Target, a PilZ domain-containing protein from Gammaproteobacteria: MNEQRKHPRTELALEVKISHQAMASVVLLTRDISESGVFVVTDGTVLPSVGSVVEGQVQGEMEDPPLVRMEVVRVEPDGVGLRFLTDD

Starting binder, a 120-residue nanobody: EVQLVESGGGVVQPGGSLRLSCAASGFTIGSYPSYWYRQAAGIERELIAAILSSGRIHYVDSVKGRFTISRDNSENTMYLQMNSLRAEDTGLYYCATMDIRRLLDYKLYWGQGTLVTVSS

Modelled complex:
Amino acid sequence: MNEQRKHPRTELALEVKISHQAMASVVLLTRDISESGVFVVTDGTVLPSVGSVVEGQVQGEMEDPPLVRMEVVRVEPDGVGLRFLTDD
Amino acid sequence: EVQLVESGGGVVQPGGSLRLSCAASGFTIGSYPSYWYRQAAGIERELIAAILSSGRIHYVDSVKGRFTISRDNSENTMYLQMNSLRAEDTGLYYCATMDIRRLLDYKLYWGQGTLVTVSS
Repeated sequence: MNEQRKHPRTELALEVKISHQAMASVVLLTRDISESGVFVVTDGTVLPSVGSVVEGQVQGEMEDPPLVRMEVVRVEPDGVGLRFLTDD
Repeated sequence: EVQLVESGGGVVQPGGSLRLSCAASGFTIGSYPSYWYRQAAGIERELIAAILSSGRIHYVDSVKGRFTISRDNSENTMYLQMNSLRAEDTGLYYCATMDIRRLLDYKLYWGQGTLVTVSS
């Protein structure tokens, strides 16, 4: 482990729609979540590069789920780490 | 008041089977994602199976093909059928559900756990 996390992560499987101007929207599955971010399994889907800002929406029966802005902070072979942008 | 109560744990030999139940009250189980977690001694609680909001089912690799998650909305109950049990499946099994408005405001609800012991 090259780096310590400040927030505990919970393994959690949620369907999250990821949107960005440079790609078609895609629904991806989370692997884990913390207060500061989420890791999504990409399974061959290419997300924008590190530093890009994407929008996420939890999928389900909730009407009009709010958008959450997130920054791509890490790209791995299996998935992408996203940091929540909470100032708004 | 949201409550989840697990049952069905016990002692079983390797290769055996158990069926765990998770009775829900205070909400409709079919309206939310449904999860099973387990926790072995000295290990962090791990997700093992889920019914997602879409109805899609997810398993971790270590239980895939051996465990089956299901739910019965008329009984407001979730189940975990565990087959071909191994010693490493020993642990405390929790059901959980999520009340979620957005990723920043998630809340997990947990049951108390039911103990599964796989020993020869």

The target site includes a strand from Thr10 to Val16, hydrophobic residues such as Ile33, Val58 and Phe84, and a loop from Gln59 to Pro66. Numbering is sequential along each chain and follows no antibody scheme. All structures and binding outcomes here are computed, with no experimental measurements behind them. Each design modifies the working design, the best so far, and is compared with it.

Problem. If binder arginine 102 were changed to serine, would you expect a stronger or weaker binder?

Solution. Stronger, by prediction, and this becomes the working design. Both side chains at this CDR3 position rest against target Pro66, so the contacts do not explain the gain. Serine may make the same contact without the cost of restraining a long, charged chain.

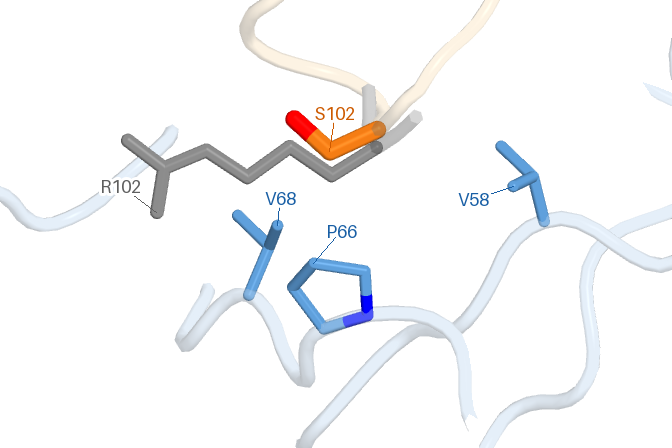
Arginine 102 (gray) to serine (orange), with target Val58, Pro66 and Val68 in blue. Here and below, any dashes link polar atoms that lie close in one sampled model; a bond that most other predictions lack is treated as absent in the text.

Problem. Would changing isoleucine 100 to proline and tyrosine 106 to aspartate hurt the binder's grip?

Solution. Yes, predicted binding falls sharply, and neither substitution is kept. Beforehand, binder Ile100 contacts target Leu14 and Val58, and binder Tyr106 contacts target Ile33. The variant cannot be placed reliably. Proline may distort CDR3, and aspartate may sit poorly beside a hydrophobic residue, but their effects cannot be separated.

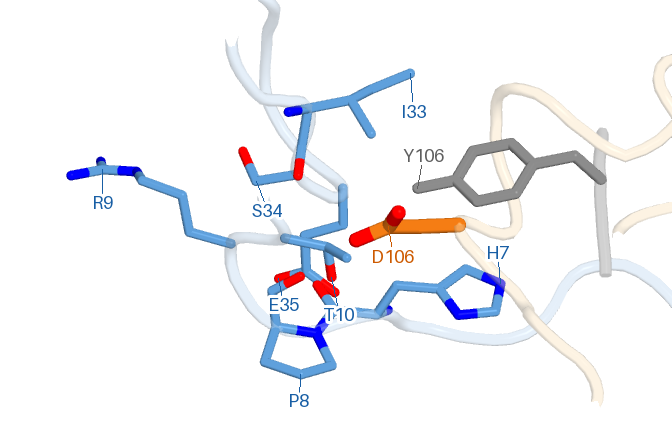
Tyrosine 106 to aspartate, overlaid on the earlier pose, near target His7, Ile33 and Glu35.

Problem. How would serine 54 to proline, with leucine 108 to phenylalanine, change the binder's engagement?

Solution. Predicted engagement is about the same, so the working design stands. In CDR2, Pro54 gives up serine's hydrogen bonds to target Glu15 and meets target Glu61 instead. In CDR3, Phe108 lies against target Thr10 and Leu12, which leucine only grazes. Added packing may offset the lost bonds.

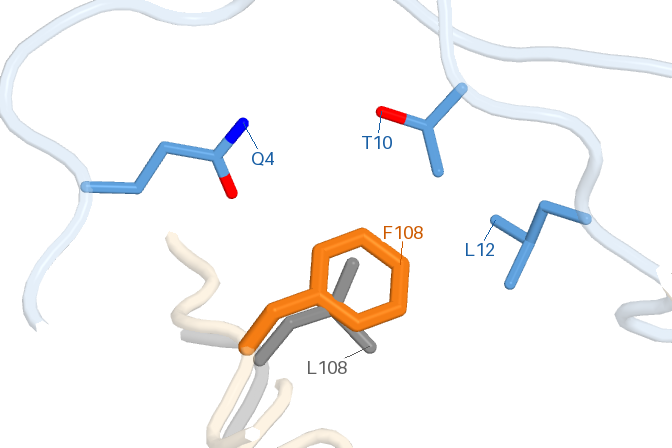
Leucine 108 to phenylalanine, beside target Gln4, Thr10 and Leu12.

Problem. Is it worth changing binder leucine 52 to alanine and leucine 104 to lysine?

Solution. Probably not; binding is predicted to fall, and both are dropped. CDR2's Leu52 spans target Ala13, Glu15 and Leu29, whereas alanine scarcely reaches Glu15. Binder Lys104 keeps leucine's contacts with target Val68 and Phe84 but brings a charge to that nonpolar patch. Either substitution could be responsible.

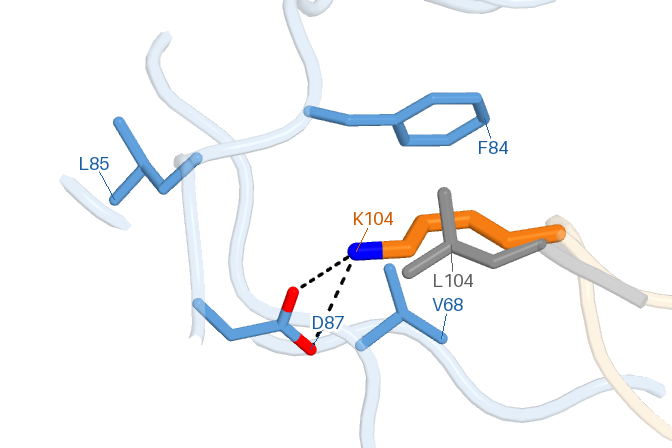
Leucine 104 to lysine, beside target Val68 and Phe84.

Problem. Would tyrosine 106 to asparagine make a stronger or weaker binder?

Solution. Much weaker, the prediction says, so tyrosine stays. Its ring lies against target Ile33, which the small, polar asparagine hardly reaches. Lost ring packing is a likely cause, though binder Ser54 also loses its backbone hydrogen bond to target Glu15.

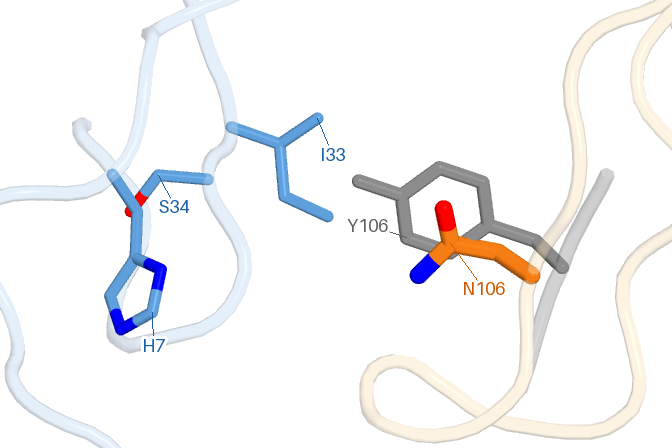
Tyrosine 106 to asparagine, near target His7, Ile33 and Ser34.

Problem. Would leucine 52 to isoleucine loosen the binder's hold?

Solution. No, predicted binding holds steady, and leucine is retained. Isoleucine covers the same target residues, Ala13, Glu15 and Leu29, suggesting that this position tolerates different branching in an equally large hydrophobic side chain.

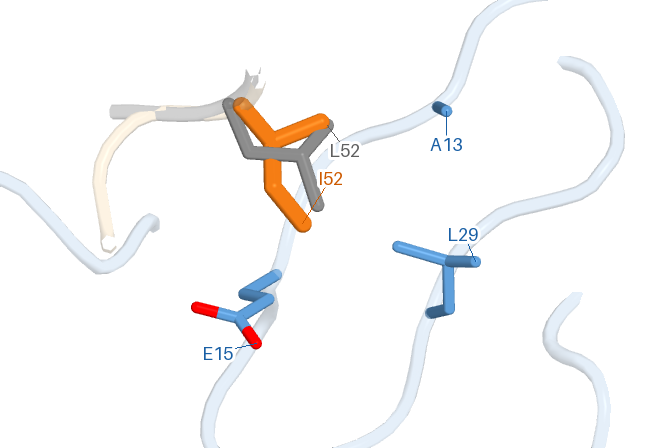
Leucine 52 to isoleucine, with target Ala13, Glu15 and Leu29.

Problem. How would binder histidine 58 to tyrosine affect engagement with the target?

Solution. It leaves modelled engagement essentially unchanged and is not carried forward. In CDR2, histidine touches target Ala13 and Leu29, while tyrosine keeps only Ala13. Target Leu29 also loses binder Leu52 but gains binder Arg56, which may compensate.

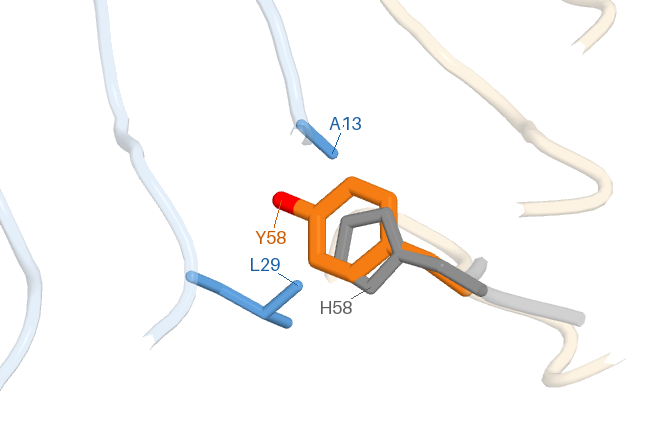
Histidine 58 to tyrosine, with target Ala13 and Leu29.

Problem. Consider serine 54 to histidine and serine 102 to leucine in the binder. Are they worthwhile?

Solution. Probably not; weaker binding is expected, so both serines stay. Binder His54 still hydrogen-bonds to target Glu15 and now touches target Gly60, but its backbone bond is gone, and its CDR2 neighbours Leu52 and Ser53 lose contacts. Binder Leu102 simply meets target Pro66, as serine does. A disturbed CDR2 is plausible, though bulk at 102 could also contribute.

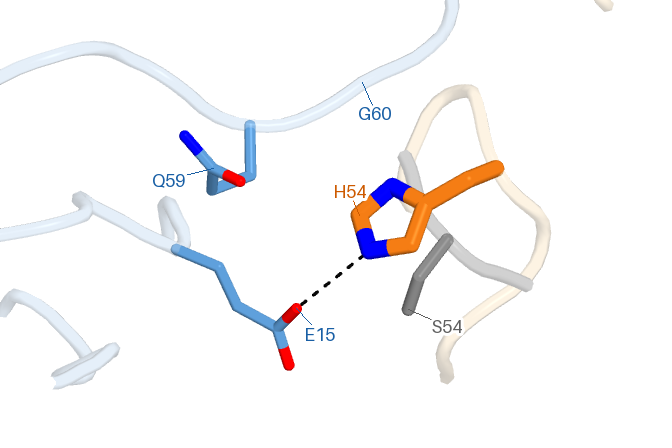
Serine 54 to histidine, near target Glu15, Gln59 and Gly60.

Problem. With leucine 103 to phenylalanine and lysine 107 to glutamine, is the binder stronger or weaker?

Solution. It is predicted to be weaker, and the pair is set aside. Binder Leu103 nestles among target Val16, Val58, Val68, Met70 and Phe84. Phenylalanine trades target Met70 for Gly56, while binder Arg101 and Leu104 lose target Met62 and Val68, respectively. Binder position 107 has no lasting contact either way, so a poorly fitting ring is the likelier, though unproven, cause.

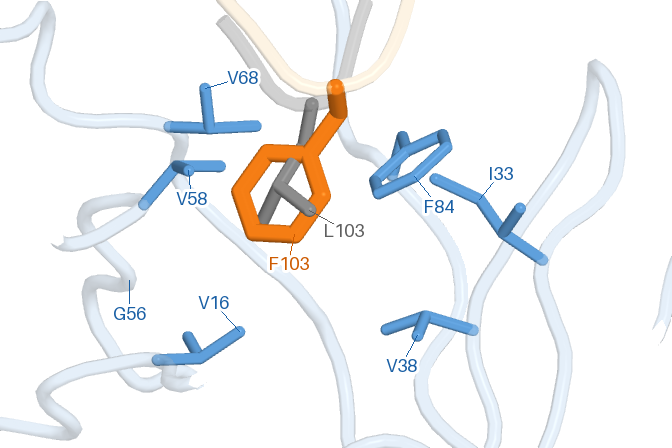
Leucine 103 to phenylalanine, among target Val16, Val58, Val68 and Phe84.

Problem. Would leucine 52 to histidine, with leucine 108 to serine, hurt the binder's grip?

Solution. Yes, computed binding weakens greatly, and both leucines remain. Binder His52 touches target Leu14 and Glu15 but loses Ala13 and Leu29, and neighbouring CDR2 hydrogen bonds disappear. Binder Ser108 loses even leucine's light touch on target Thr10 and Leu12. Both substitutions remove hydrophobic surface facing the target strand, which may explain the drop.

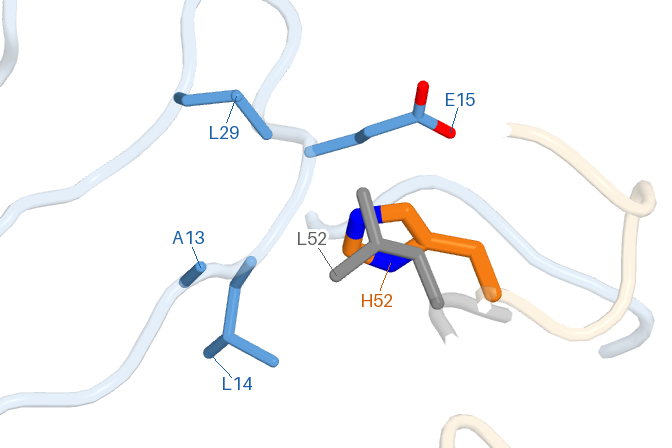
Leucine 52 to histidine, with target Ala13, Leu14, Glu15 and Leu29.

Problem. What does leucine 104 to phenylalanine do to the binder's engagement?

Solution. It weakens predicted engagement and is dropped. Both side chains contact target Val68 and Phe84, but binder Arg101 loses target Met62. The larger, stiffer ring finds no new partner and may shift CDR3.

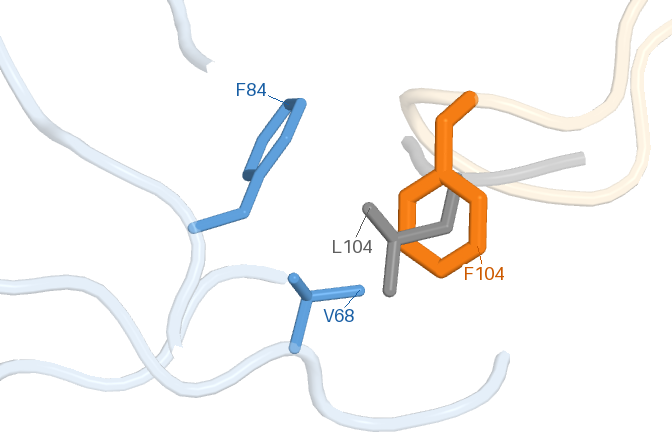
Leucine 104 to phenylalanine, beside target Val68 and Phe84.

Problem. Is it worth changing binder serine 53 to tyrosine and isoleucine 100 to valine?

Solution. Probably, yes. A gain in binding is predicted, and both enter the working design. CDR2's Ser53 offers just a hydrogen bond to the backbone of target Gln59. Tyrosine lies along target Gln59, Gly60 and Glu61, bonds to the Glu61 backbone, and uses its own backbone to bond to target Glu15. Binder Val100 preserves contact with target Leu14 and Val58. The contacts point toward tyrosine, but neither substitution is tested alone.

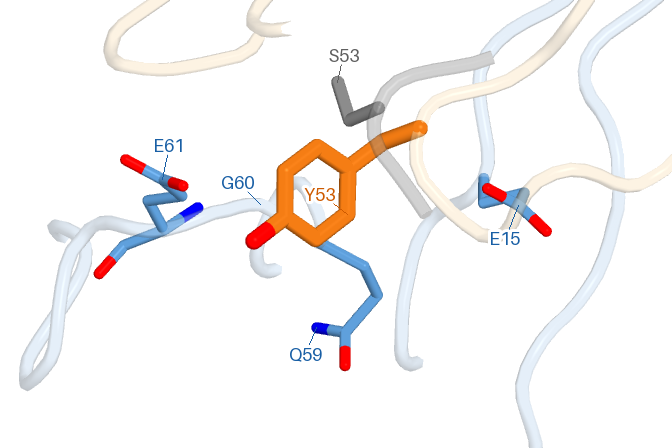
Serine 53 to tyrosine, with target Glu15, Gln59, Gly60 and Glu61.

Problem. Would leucine 52 to isoleucine plus tyrosine 53 to methionine give a stronger or weaker binder?

Solution. Neither; predicted binding is comparable, and the working design stands. Binder Ile52 loses target Leu29, and binder Met53 retains only target Gly60. A new salt bridge between binder Arg56 and target Glu15 may make up the difference.

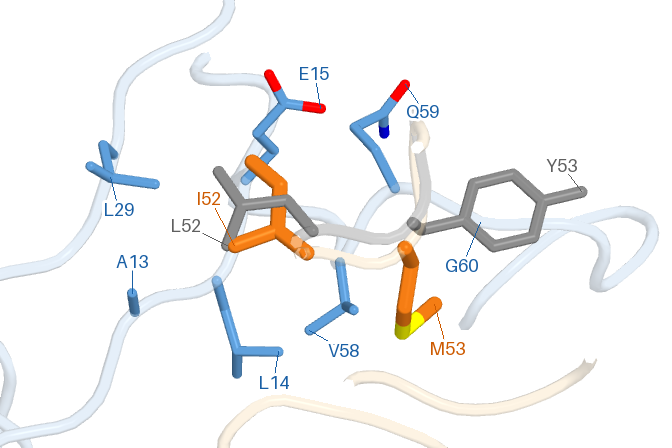
Leucine 52 to isoleucine and tyrosine 53 to methionine, near target Ala13, Glu15 and Gly60.

Problem. Would tyrosine 106 to phenylalanine weaken the binder's hold?

Solution. Yes, modelled binding declines, so tyrosine is kept. Phenylalanine still contacts target Ile33 and adds target Leu12, leaving the loss unexplained by packing. The hydroxyl appears to matter, although no hydrogen bond to the target is evident.

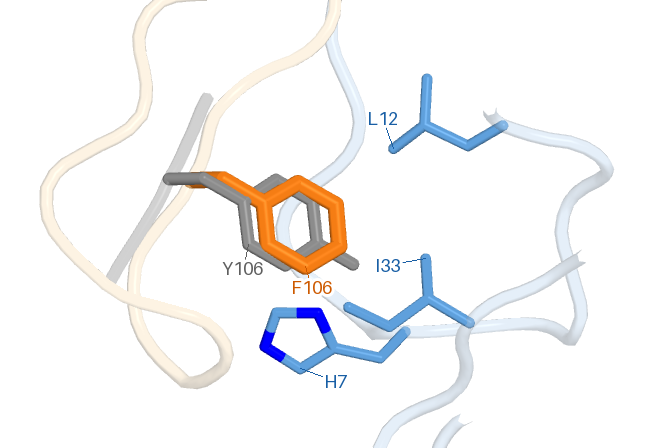
Tyrosine 106 to phenylalanine, near target His7, Leu12 and Ile33.

Problem. How would methionine 98 to leucine change the binder's engagement?

Solution. It strengthens predicted engagement and joins the working design. Either residue at this CDR3 position rests on target Leu12 and Leu14, so the contacts alone give no reason. Leucine is less flexible and may settle onto that hydrophobic surface at lower cost.

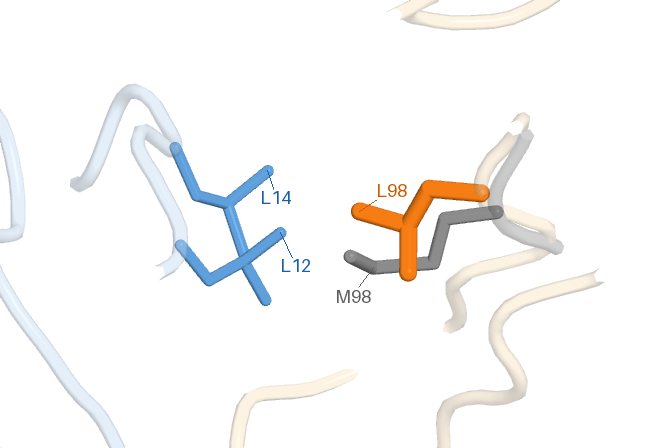
Methionine 98 to leucine, with target Leu12 and Leu14.

Problem. Are serine 102 to asparagine and leucine 108 to glutamate worth making in the binder?

Solution. Probably not; binding is predicted to fall steeply, and neither is adopted. Binder Asn102 contacts target Val68 in place of Pro66. Binder Leu108 by now rests on target Leu12, whereas glutamate only brushes target Thr10. Binder Leu47 and Val100 also lose target Leu12 and Leu14, respectively. A charge beside this hydrophobic patch may be costly, though asparagine could share the blame.

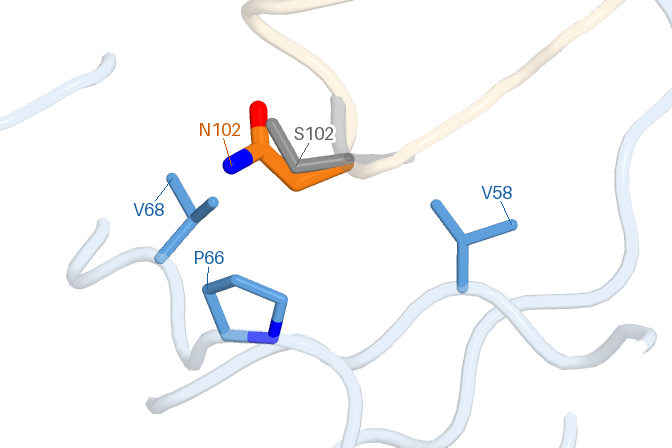
Serine 102 to asparagine, near target Val58, Pro66 and Val68.

The best design overall combines serine 53 to tyrosine, methionine 98 to leucine, isoleucine 100 to valine and arginine 102 to serine. It is predicted to bind far better than the start, and its interface is modelled with confidence.

Final binder: EVQLVESGGGVVQPGGSLRLSCAASGFTIGSYPSYWYRQAAGIERELIAAILYSGRIHYVDSVKGRFTISRDNSENTMYLQMNSLRAEDTGLYYCATLDVRSLLDYKLYWGQGTLVTVSS

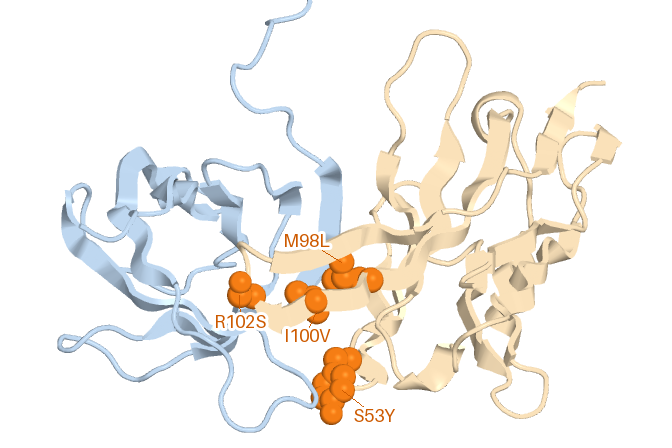
The final complex, with the target pale blue, the binder pale orange and the substituted side chains as orange spheres.

For this target, the predictions favor hydrogen bonds along the strand combined with closely fitted hydrophobic packing. Binder Tyr35, Tyr37 and Leu47, never varied here, hold target Glu11 through Ala13, while binder Ser54 bonds to target Glu15. In CDR3, aliphatic side chains are favored: Leu98 and Val100 over target Leu14, Leu103 and Leu104 around target Phe84, and Leu108 at target Leu12. A small serine suits binder position 102, and position 106 does best with tyrosine, hydroxyl included, against target Ile33. In CDR2, position 52 accepts leucine or isoleucine, and position 53 accommodates tyrosine or methionine at target Gly60.

The predictions argue against replacing binder Tyr106 or enlarging Leu104 to phenylalanine. Less certainly, because the evidence comes from paired substitutions, they also disfavor phenylalanine at 103, proline at 100, alanine or histidine at 52, lysine at 104, and polar or charged residues at 108.